The target was an ADF-H (actin-depolymerizing factor homology) domain-containing protein from the budding yeast order Saccharomycetales. The site comprised one face of a helix, the strands beside it and nearby loops, including the start of the chain.

Target sequence: MSNALYSFSEETLQKLRKFRFGSARSDDVQALIYQIDKTTYEIKLDESAESPITSIEELVEELPDNSPRYVVLSYPITLKDGRKSSPLVLVYWLPPTSTQSLRMLYAAALELIREKAGVSKLIEIDDEEDFEDIEEKVL

The binder was a nanobody of 113 residues, numbered here sequentially along the chain and not by an antibody scheme.

Starting sequence: DVQLVESGGGLVQPGGSLRLSCAASESISNFFLMAWYRQGPGEQRELVAVILDSGTTIYADSVKGRFTISRDNAKNMVYLLMSNLRPEDTAVYYCNRSPPGPWGQGTQVTVSS

Predicted structure:
Amino acid sequence: MSNALYSFSEETLQKLRKFRFGSARSDDVQALIYQIDKTTYEIKLDESAESPITSIEELVEELPDNSPRYVVLSYPITLKDGRKSSPLVLVYWLPPTSTQSLRMLYAAALELIREKAGVSKLIEIDDEEDFEDIEEKVL
Amino acid sequence: DVQLVESGGGLVQPGGSLRLSCAASESISNFFLMAWYRQGPGEQRELVAVILDSGTTIYADSVKGRFTISRDNAKNMVYLLMSNLRPEDTAVYYCNRSPPGPWGQGTQVTVSS
């Protein structure tokens, strides 16, 4: 019954929709960090993160080192043939120092937030250094 | 929808081992996450083990160190190796993705002294 326990507010769903459509028009990196409220199981914006997040360096600074997070990431790139692309991906931040209960909590809702965010590509990242290869991962 | 057929359950004594198998009707490489769930009599179905496409595994505290989940994308198979089984592990075991699609029949594991 894991997915029946999780919820999104209408505000959250609206923000995800606006992010998906707005990010397609931007030349900048954009990211939103989401967390699960352990008491209510609501999936919501991580309010401790500074906004706006417009670079990978800022994103790495805002991610906790002992708890999972979901990141909806728009990463504008120029393809080898010169065409521009703005891949929209879900980054599953899963640091090894997070507890098993938190890791299970976030694993159970992973596909649900992917569906609600309207993204097809998932990228698992468990170390800040893994972001150094982000351009390859989003393709 | 993918169809899943679980097998490998049975009656074992406490401390024993079993290996469960899950055969999928289509490629599981399309799913980022595969999982094993279990449901005891009169209980809610609970998630016990998860494996990501990357090979990363996550376990419920009640089974960590005793259960091992694995997947073989080429064979469209997911496995659960259960060791040091206890009576409280008695349940019908199901594989699925998360969020779950349609459930199969599951496979019964009974651990009795």

All structures and outcomes here were computed, so each effect reflects how a predicted interface was rated, with nothing measured. In the starting model, the binder's CDR1 lay against target Leu110, Leu122 and Ala107. CDR2 stretched from target Arg103 and Met104 on the helix to Tyr92 and Glu124 on the strands, while CDR3 met Ala108 and Glu111. Each trial was built on the running best and compared with it.

The first trial put leucine in place of Ser54 and valine in place of Tyr59, both in CDR2. Predicted affinity decreased sharply. Ser54 had made a hydrogen bond to target Glu124, which leucine's side chain cannot do, and Tyr59 had grazed target Gln100 and Met104. The variant could not be placed on the target with confidence. The lost bond was a plausible cause, although the two mutations were not separated.

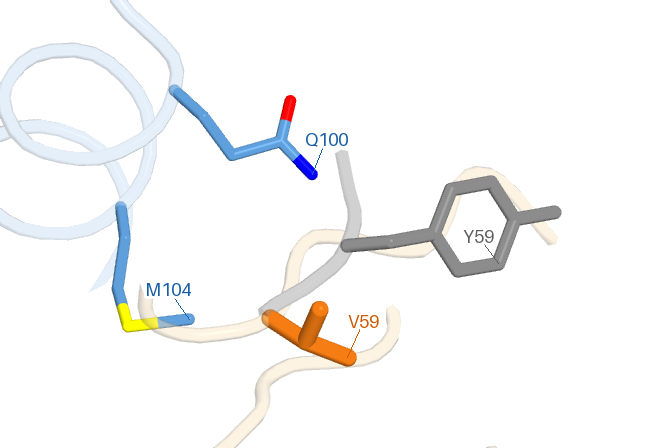
Valine in place of binder Tyr59 near target Gln100 and Met104, with the old side chain in gray, the new one in orange and target residues in blue. The close-ups each come from a single predicted structure, whose polar contacts are dashed; the discussion ignores those that don't recur across predictions.

Next came tyrosine in place of Phe31 in CDR1, with serine in place of Asp53 in CDR2, and computed binding went up. Neither position held a steady contact with the target before or after, so the contacts did not explain the gain. Both mutations were carried into the running best.

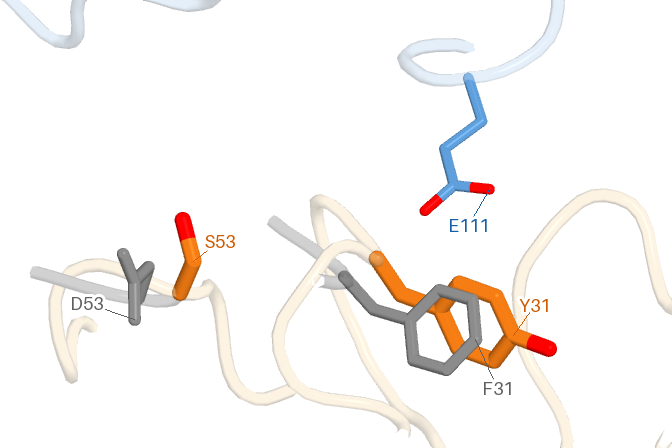
Tyrosine in place of binder Phe31 and serine in place of Asp53, shown with target Glu111.

With arginine in place of Leu33 in CDR1, the modelled interface deteriorated. The leucine had only brushed target Ala107 and Leu110, whereas the arginine made hydrogen bonds to the backbone of Ala107 and Ala108. Binder Val50 and Ser98 also gained contact with target Ala107 and Glu111, respectively. Perhaps these additions did not repay the cost of taking a charged group out of water. The mutation was set aside.

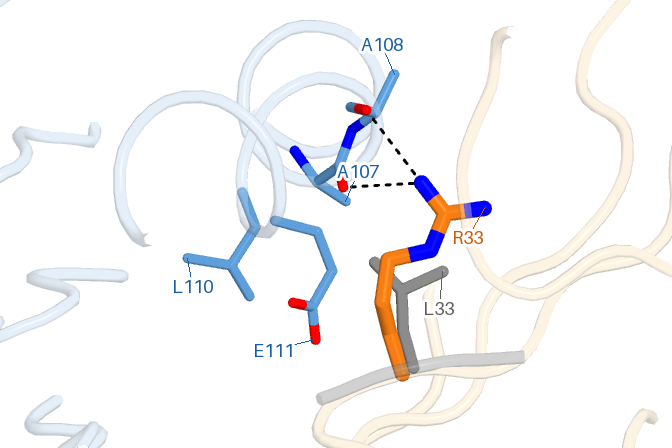
Arginine in place of binder Leu33, beside target Ala107, Ala108, Leu110 and Glu111.

The fourth trial again used arginine in place of Leu33, now with methionine in place of Pro99 in CDR3. Predicted affinity increased. Arg33 made the same backbone bonds and also rested against target Ala108 and Leu110. Where the proline had met target Glu111, the longer, flexible methionine reached Asn3 and Tyr6. Binder Phe32 gained target Leu90, Val119 and Lys121, although framework Lys64 left target Gln100.

Since arginine alone had been unfavorable, the methionine made the difference in this setting, possibly by letting the loops settle more closely. Whether it needed the arginine was not tested. The pair became part of the running best.

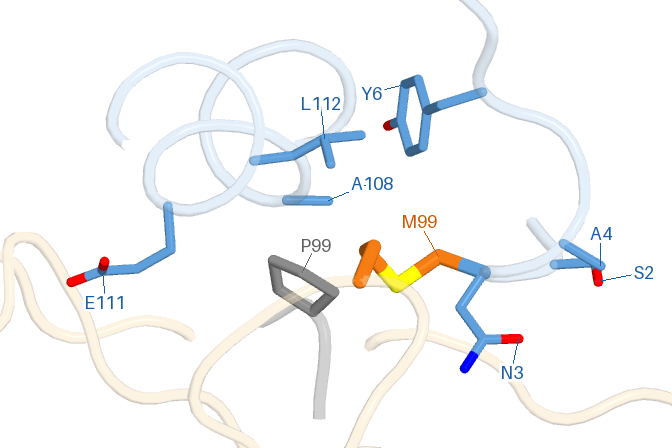
Methionine in place of binder Pro99, with target residues including Asn3, Tyr6 and Glu111.

Threonine in place of Ser53, together with histidine in place of Arg97 in CDR3, left computed binding about level. Position 53 skimmed target Leu122 either way. Arg97 had formed a salt bridge with target Glu111 while sitting near the like charge of target Arg114; histidine gave up both and kept a faint touch on Glu111. Losing an attraction and a repulsion together may have evened out, and binder Tyr31 and Met99 added contacts with target Glu111 and Ala108. The running best stood.

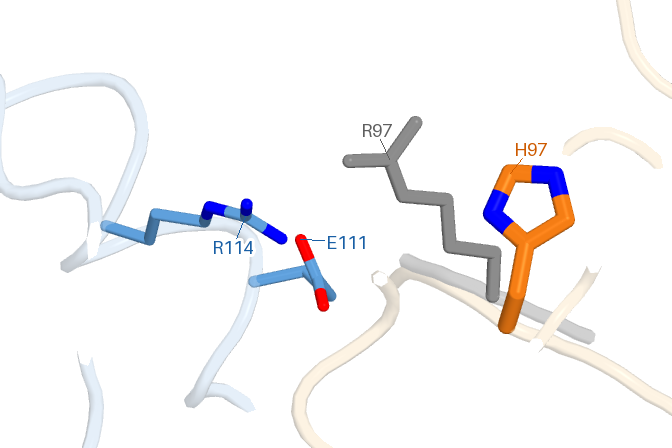
Histidine in place of binder Arg97, near target Glu111 and Arg114.

A trial with aspartate in place of Ser54 and serine in place of Gly101 in CDR3 lowered predicted affinity greatly, leaving no reliable bound arrangement. Aspartate would set a negative charge beside target Glu124, where serine had offered a hydrogen bond. Gly101 had no steady target contact, but glycine can matter for loop shape, so either mutation could have contributed.

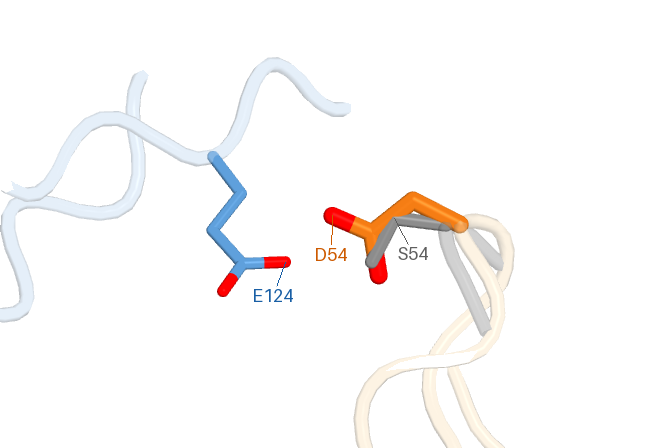
Aspartate in place of binder Ser54 near target Glu124, with the variant laid onto the earlier design's pose.

Computed binding also went far down with arginine in place of Tyr31 and glycine in place of Pro100 in CDR3. Tyr31 had been in slight contact with target Glu111, Pro100 had no stable partner, and the variant's position on the target was uncertain. These sparse contacts explained little. Glycine may have loosened CDR3, or arginine may have been unwelcome near target Arg114.

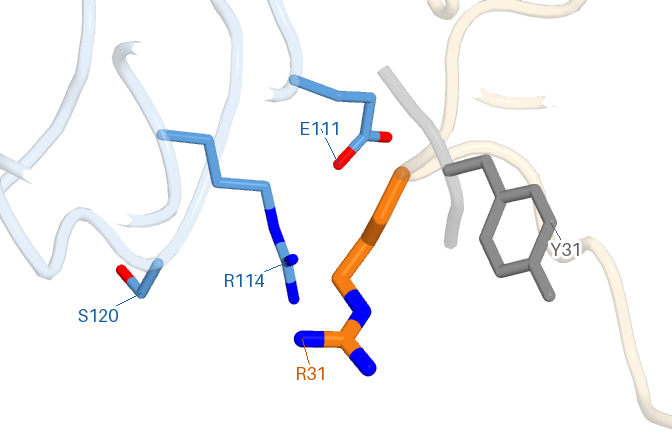
Arginine in place of binder Tyr31 near target Glu111, Arg114 and Ser120, with the variant laid onto the earlier design's pose.

The eighth trial combined histidine in place of Thr56 in CDR2 with aspartate in place of Ser98 in CDR3, and the modelled interface deteriorated severely. Histidine kept the hydrogen bond to target Glu124 but lost threonine's close fit against it. Aspartate lay against target Glu111, as serine had, bringing two negative charges together. Binder Met99 left target Tyr6, while framework Gln44 gained contact and a hydrogen bond with target Asn3. Repulsion was a reasonable suspect, though it was not isolated.

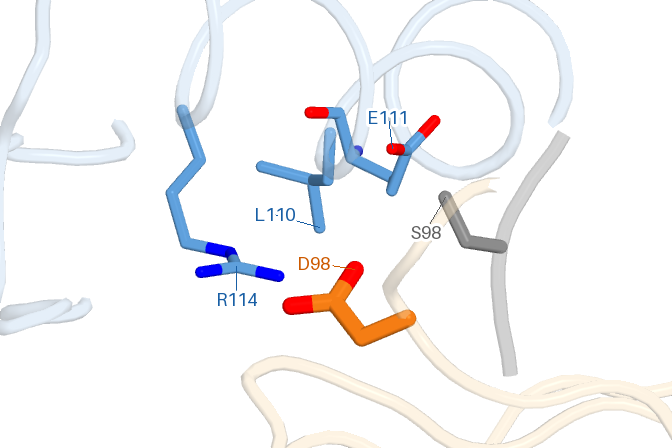
Aspartate in place of binder Ser98 near target Leu110, Glu111 and Arg114, with the old binder laid onto the new pose.

Serine in place of Thr56 made no appreciable difference to predicted affinity. The hydrogen bond to target Glu124 survived and the additional nonbonded contact disappeared, suggesting that threonine's methyl group contributed little. The running best kept its threonine.

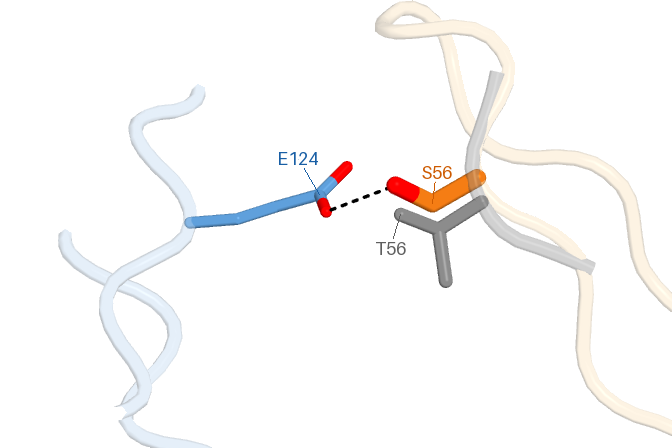
Serine in place of binder Thr56, beside target Glu124.

When asparagine stood in place of Pro100, computed binding went down. Proline had made no lasting target contact, while asparagine grazed target Leu112 and Glu115, and binder Met99 gained target Ala108. Added contact was evidently not enough. Proline restricts the backbone, so its value may have been in holding CDR3 in shape.

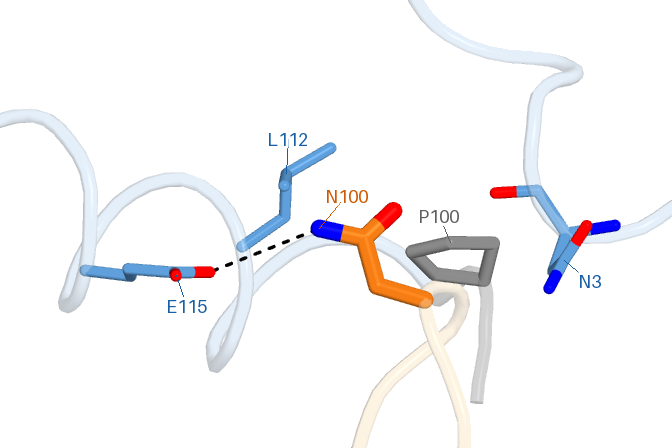
Asparagine in place of binder Pro100, with target Asn3, Leu112 and Glu115.

The modelled interface was essentially unchanged by phenylalanine in place of Tyr59. This position bonded to target Gln100 through its backbone, and that hydrogen bond persisted. The tyrosine hydroxyl thus appeared dispensable, but the mutation brought no gain and was not adopted.

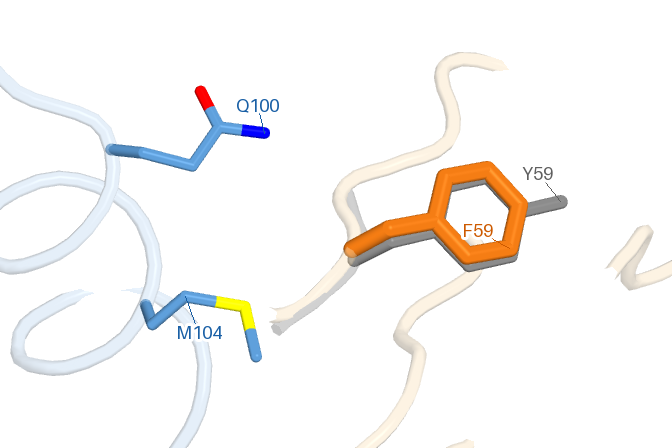
Phenylalanine in place of binder Tyr59, near target Gln100 and Met104.

The twelfth trial placed isoleucine in place of Phe32 and leucine in place of Arg97; predicted affinity decreased. Phe32 had covered target Leu90, Leu110, Val119 and Leu122 along with Glu111, Arg114 and Lys121, and its backbone had bonded to Glu111. The smaller isoleucine lost Leu90, Val119, Lys121 and that bond. Leucine gave up the salt bridge to Glu111, and binder Met99 lost target Tyr6. Because the bridge had been lost earlier without a net penalty, the missing ring seemed the likelier cause, though this remained an inference.

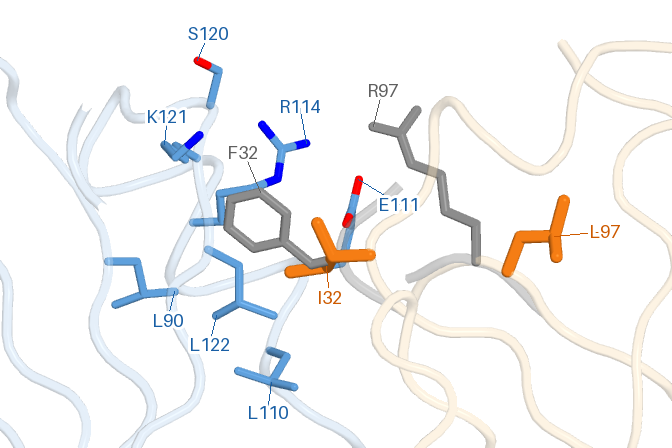
Isoleucine in place of binder Phe32 and leucine in place of Arg97, with target residues including Leu90, Leu110, Glu111, Arg114 and Leu122.

Pairing phenylalanine in place of Tyr31 with asparagine in place of Pro100 sent computed binding down. Either ring at position 31 touched target Glu111 only lightly. Asn100 now leaned on target Leu112, and binder Met99 again reached target Ala108. The result resembled that of asparagine alone, so it said little about the tyrosine hydroxyl.

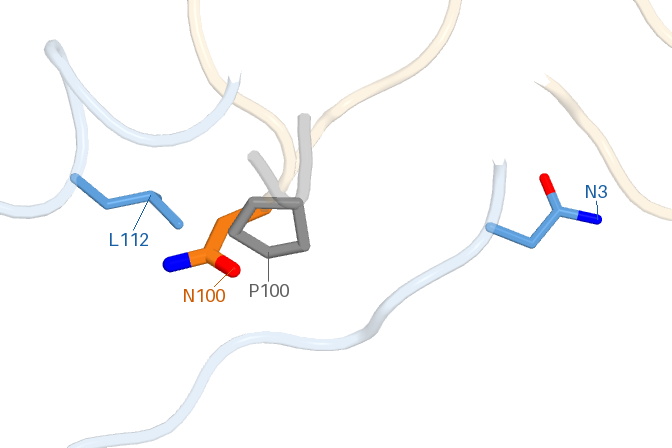
Asparagine in place of binder Pro100, shown with target Asn3 and Leu112.

With histidine in place of Tyr31 and glycine in place of Phe32, the modelled interface deteriorated. Histidine gained closer contact and a hydrogen bond with target Glu111. Glycine retained the backbone bond to Glu111 but vacated the whole patch that the phenyl ring had covered, and binder Arg97 lost its salt bridge. A new polar contact apparently could not make up for these losses.

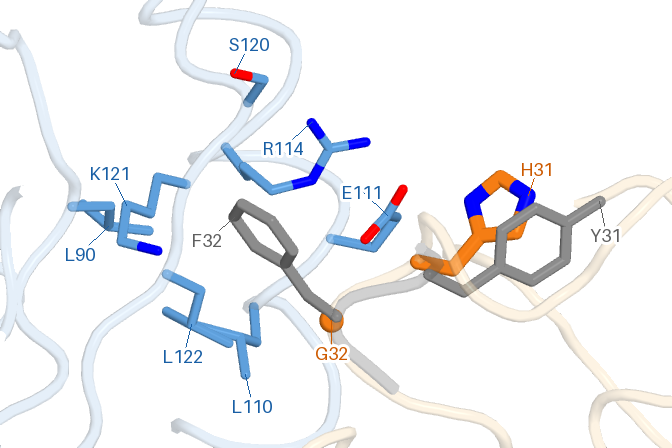
Glycine in place of binder Phe32 and histidine in place of Tyr31, with target residues including Leu90, Leu110, Glu111 and Leu122.

Glutamate in place of Leu52 in CDR2 caused a large decrease in predicted affinity, and no dependable model of the complex emerged. Leucine had rested against target Tyr92. Glutamate would bring a charge into that largely nonpolar spot, close to the already negative target Glu124, which probably accounted for the loss.

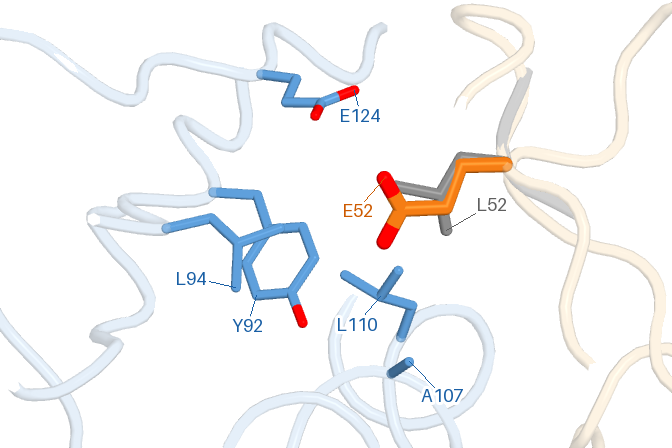
Glutamate in place of binder Leu52 near target Tyr92, Leu110 and Glu124, with the variant laid onto the earlier design's pose.

Computed binding fell steeply with threonine in place of Val50 in CDR2. Valine had sat against target Ala107, and the variant had no well-defined position on the target. The two side chains are nearly the same shape, differing by a hydroxyl for a methyl. This suggested that polarity was the problem, since a buried hydroxyl gives up water and alanine's side chain offers no partner in return.

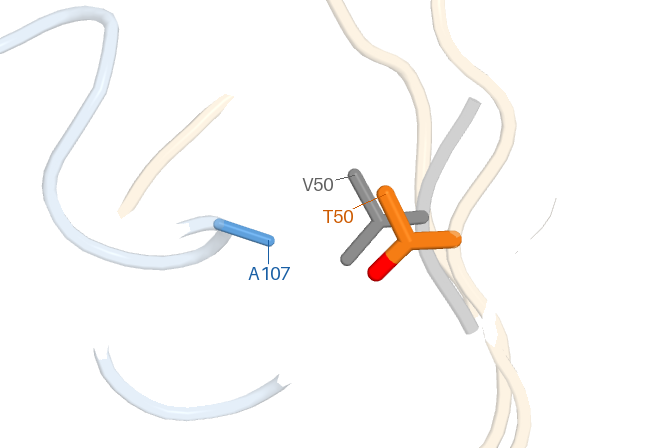
Threonine in place of binder Val50, beside target Ala107.

Another trial set arginine in place of Tyr31 and tyrosine in place of Arg33, and the modelled interface deteriorated markedly. Position 31 still only grazed target Glu111. Tyr33 lay against target Leu110 and Glu111 but lacked the bonds to the backbone of Ala107 and Ala108. Binder Phe32 lost target Leu90 and Glu111, including its backbone bond, while binder Lys64 and Pro100 picked up target Gln100 and Asn3. The bulky ring may have disturbed its neighbor, but Arg31 had also featured in an earlier large loss and could have shared responsibility.

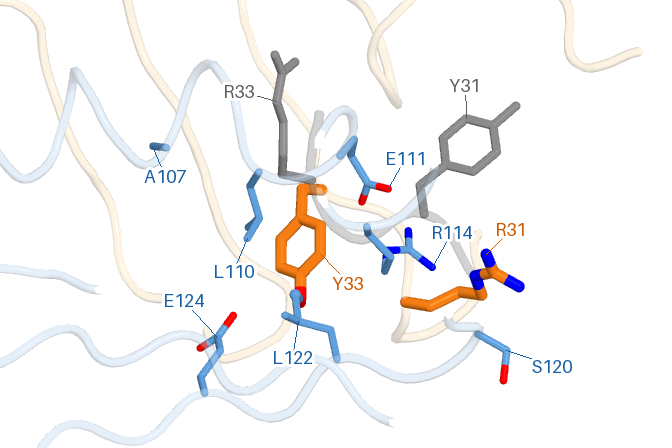
Tyrosine in place of binder Arg33 and arginine in place of Tyr31, with target residues including Ala107, Leu110, Glu111 and Arg114.

With leucine in place of Ile58 in CDR2, predicted affinity increased. Both isomers lay against target Arg103 and Met104, but binder Val50 now reached Met104 as well. Moving the branch one carbon farther from the backbone may have let these nonpolar side chains fit together better. The mutation joined the running best.

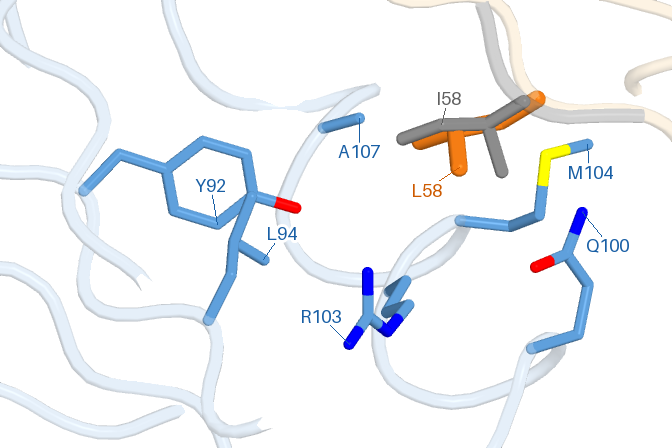
Leucine in place of binder Ile58, with target residues including Arg103, Met104 and Ala107.

That design was the best overall, with a confidently modelled interface and predicted affinity far above that of the start. It carried Tyr31, Arg33, Ser53, Leu58 and Met99 as its mutations.

Final sequence: DVQLVESGGGLVQPGGSLRLSCAASESISNYFRMAWYRQGPGEQRELVAVILSSGTTLYADSVKGRFTISRDNAKNMVYLLMSNLRPEDTAVYYCNRSMPGPWGQGTQVTVSS

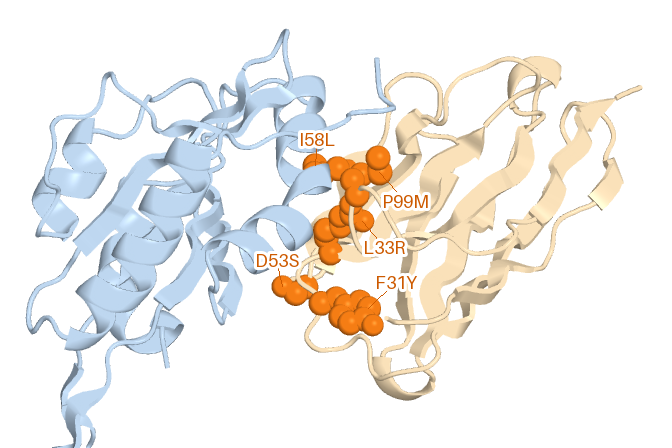
The whole final complex, with the target in pale blue, the binder in pale orange and the side chains that differ from the start as orange spheres.

For this target, the predictions favored a nonpolar center with polar contacts around it. Binder Val50 and Leu58, alongside framework Leu47, covered the helix around target Met104 and Ala107, and Leu52 met target Tyr92. Position 32 appeared best served by a large aromatic ring spanning target Leu90, Leu110, Val119 and Leu122. Small hydroxyl side chains at binder positions 54 and 56 suited target Glu124. Arg33, bonded to the helix backbone, was favored in company with Met99, which reached target Tyr6, and proline was preferred at binder position 100.

The predictions argued most directly against a polar group at binder position 50, a negative charge at 52 and asparagine at 100. Paired mutations also cautioned, less conclusively, against shrinking Phe32, putting arginine at 31, or placing acidic side chains opposite target Glu111 and Glu124.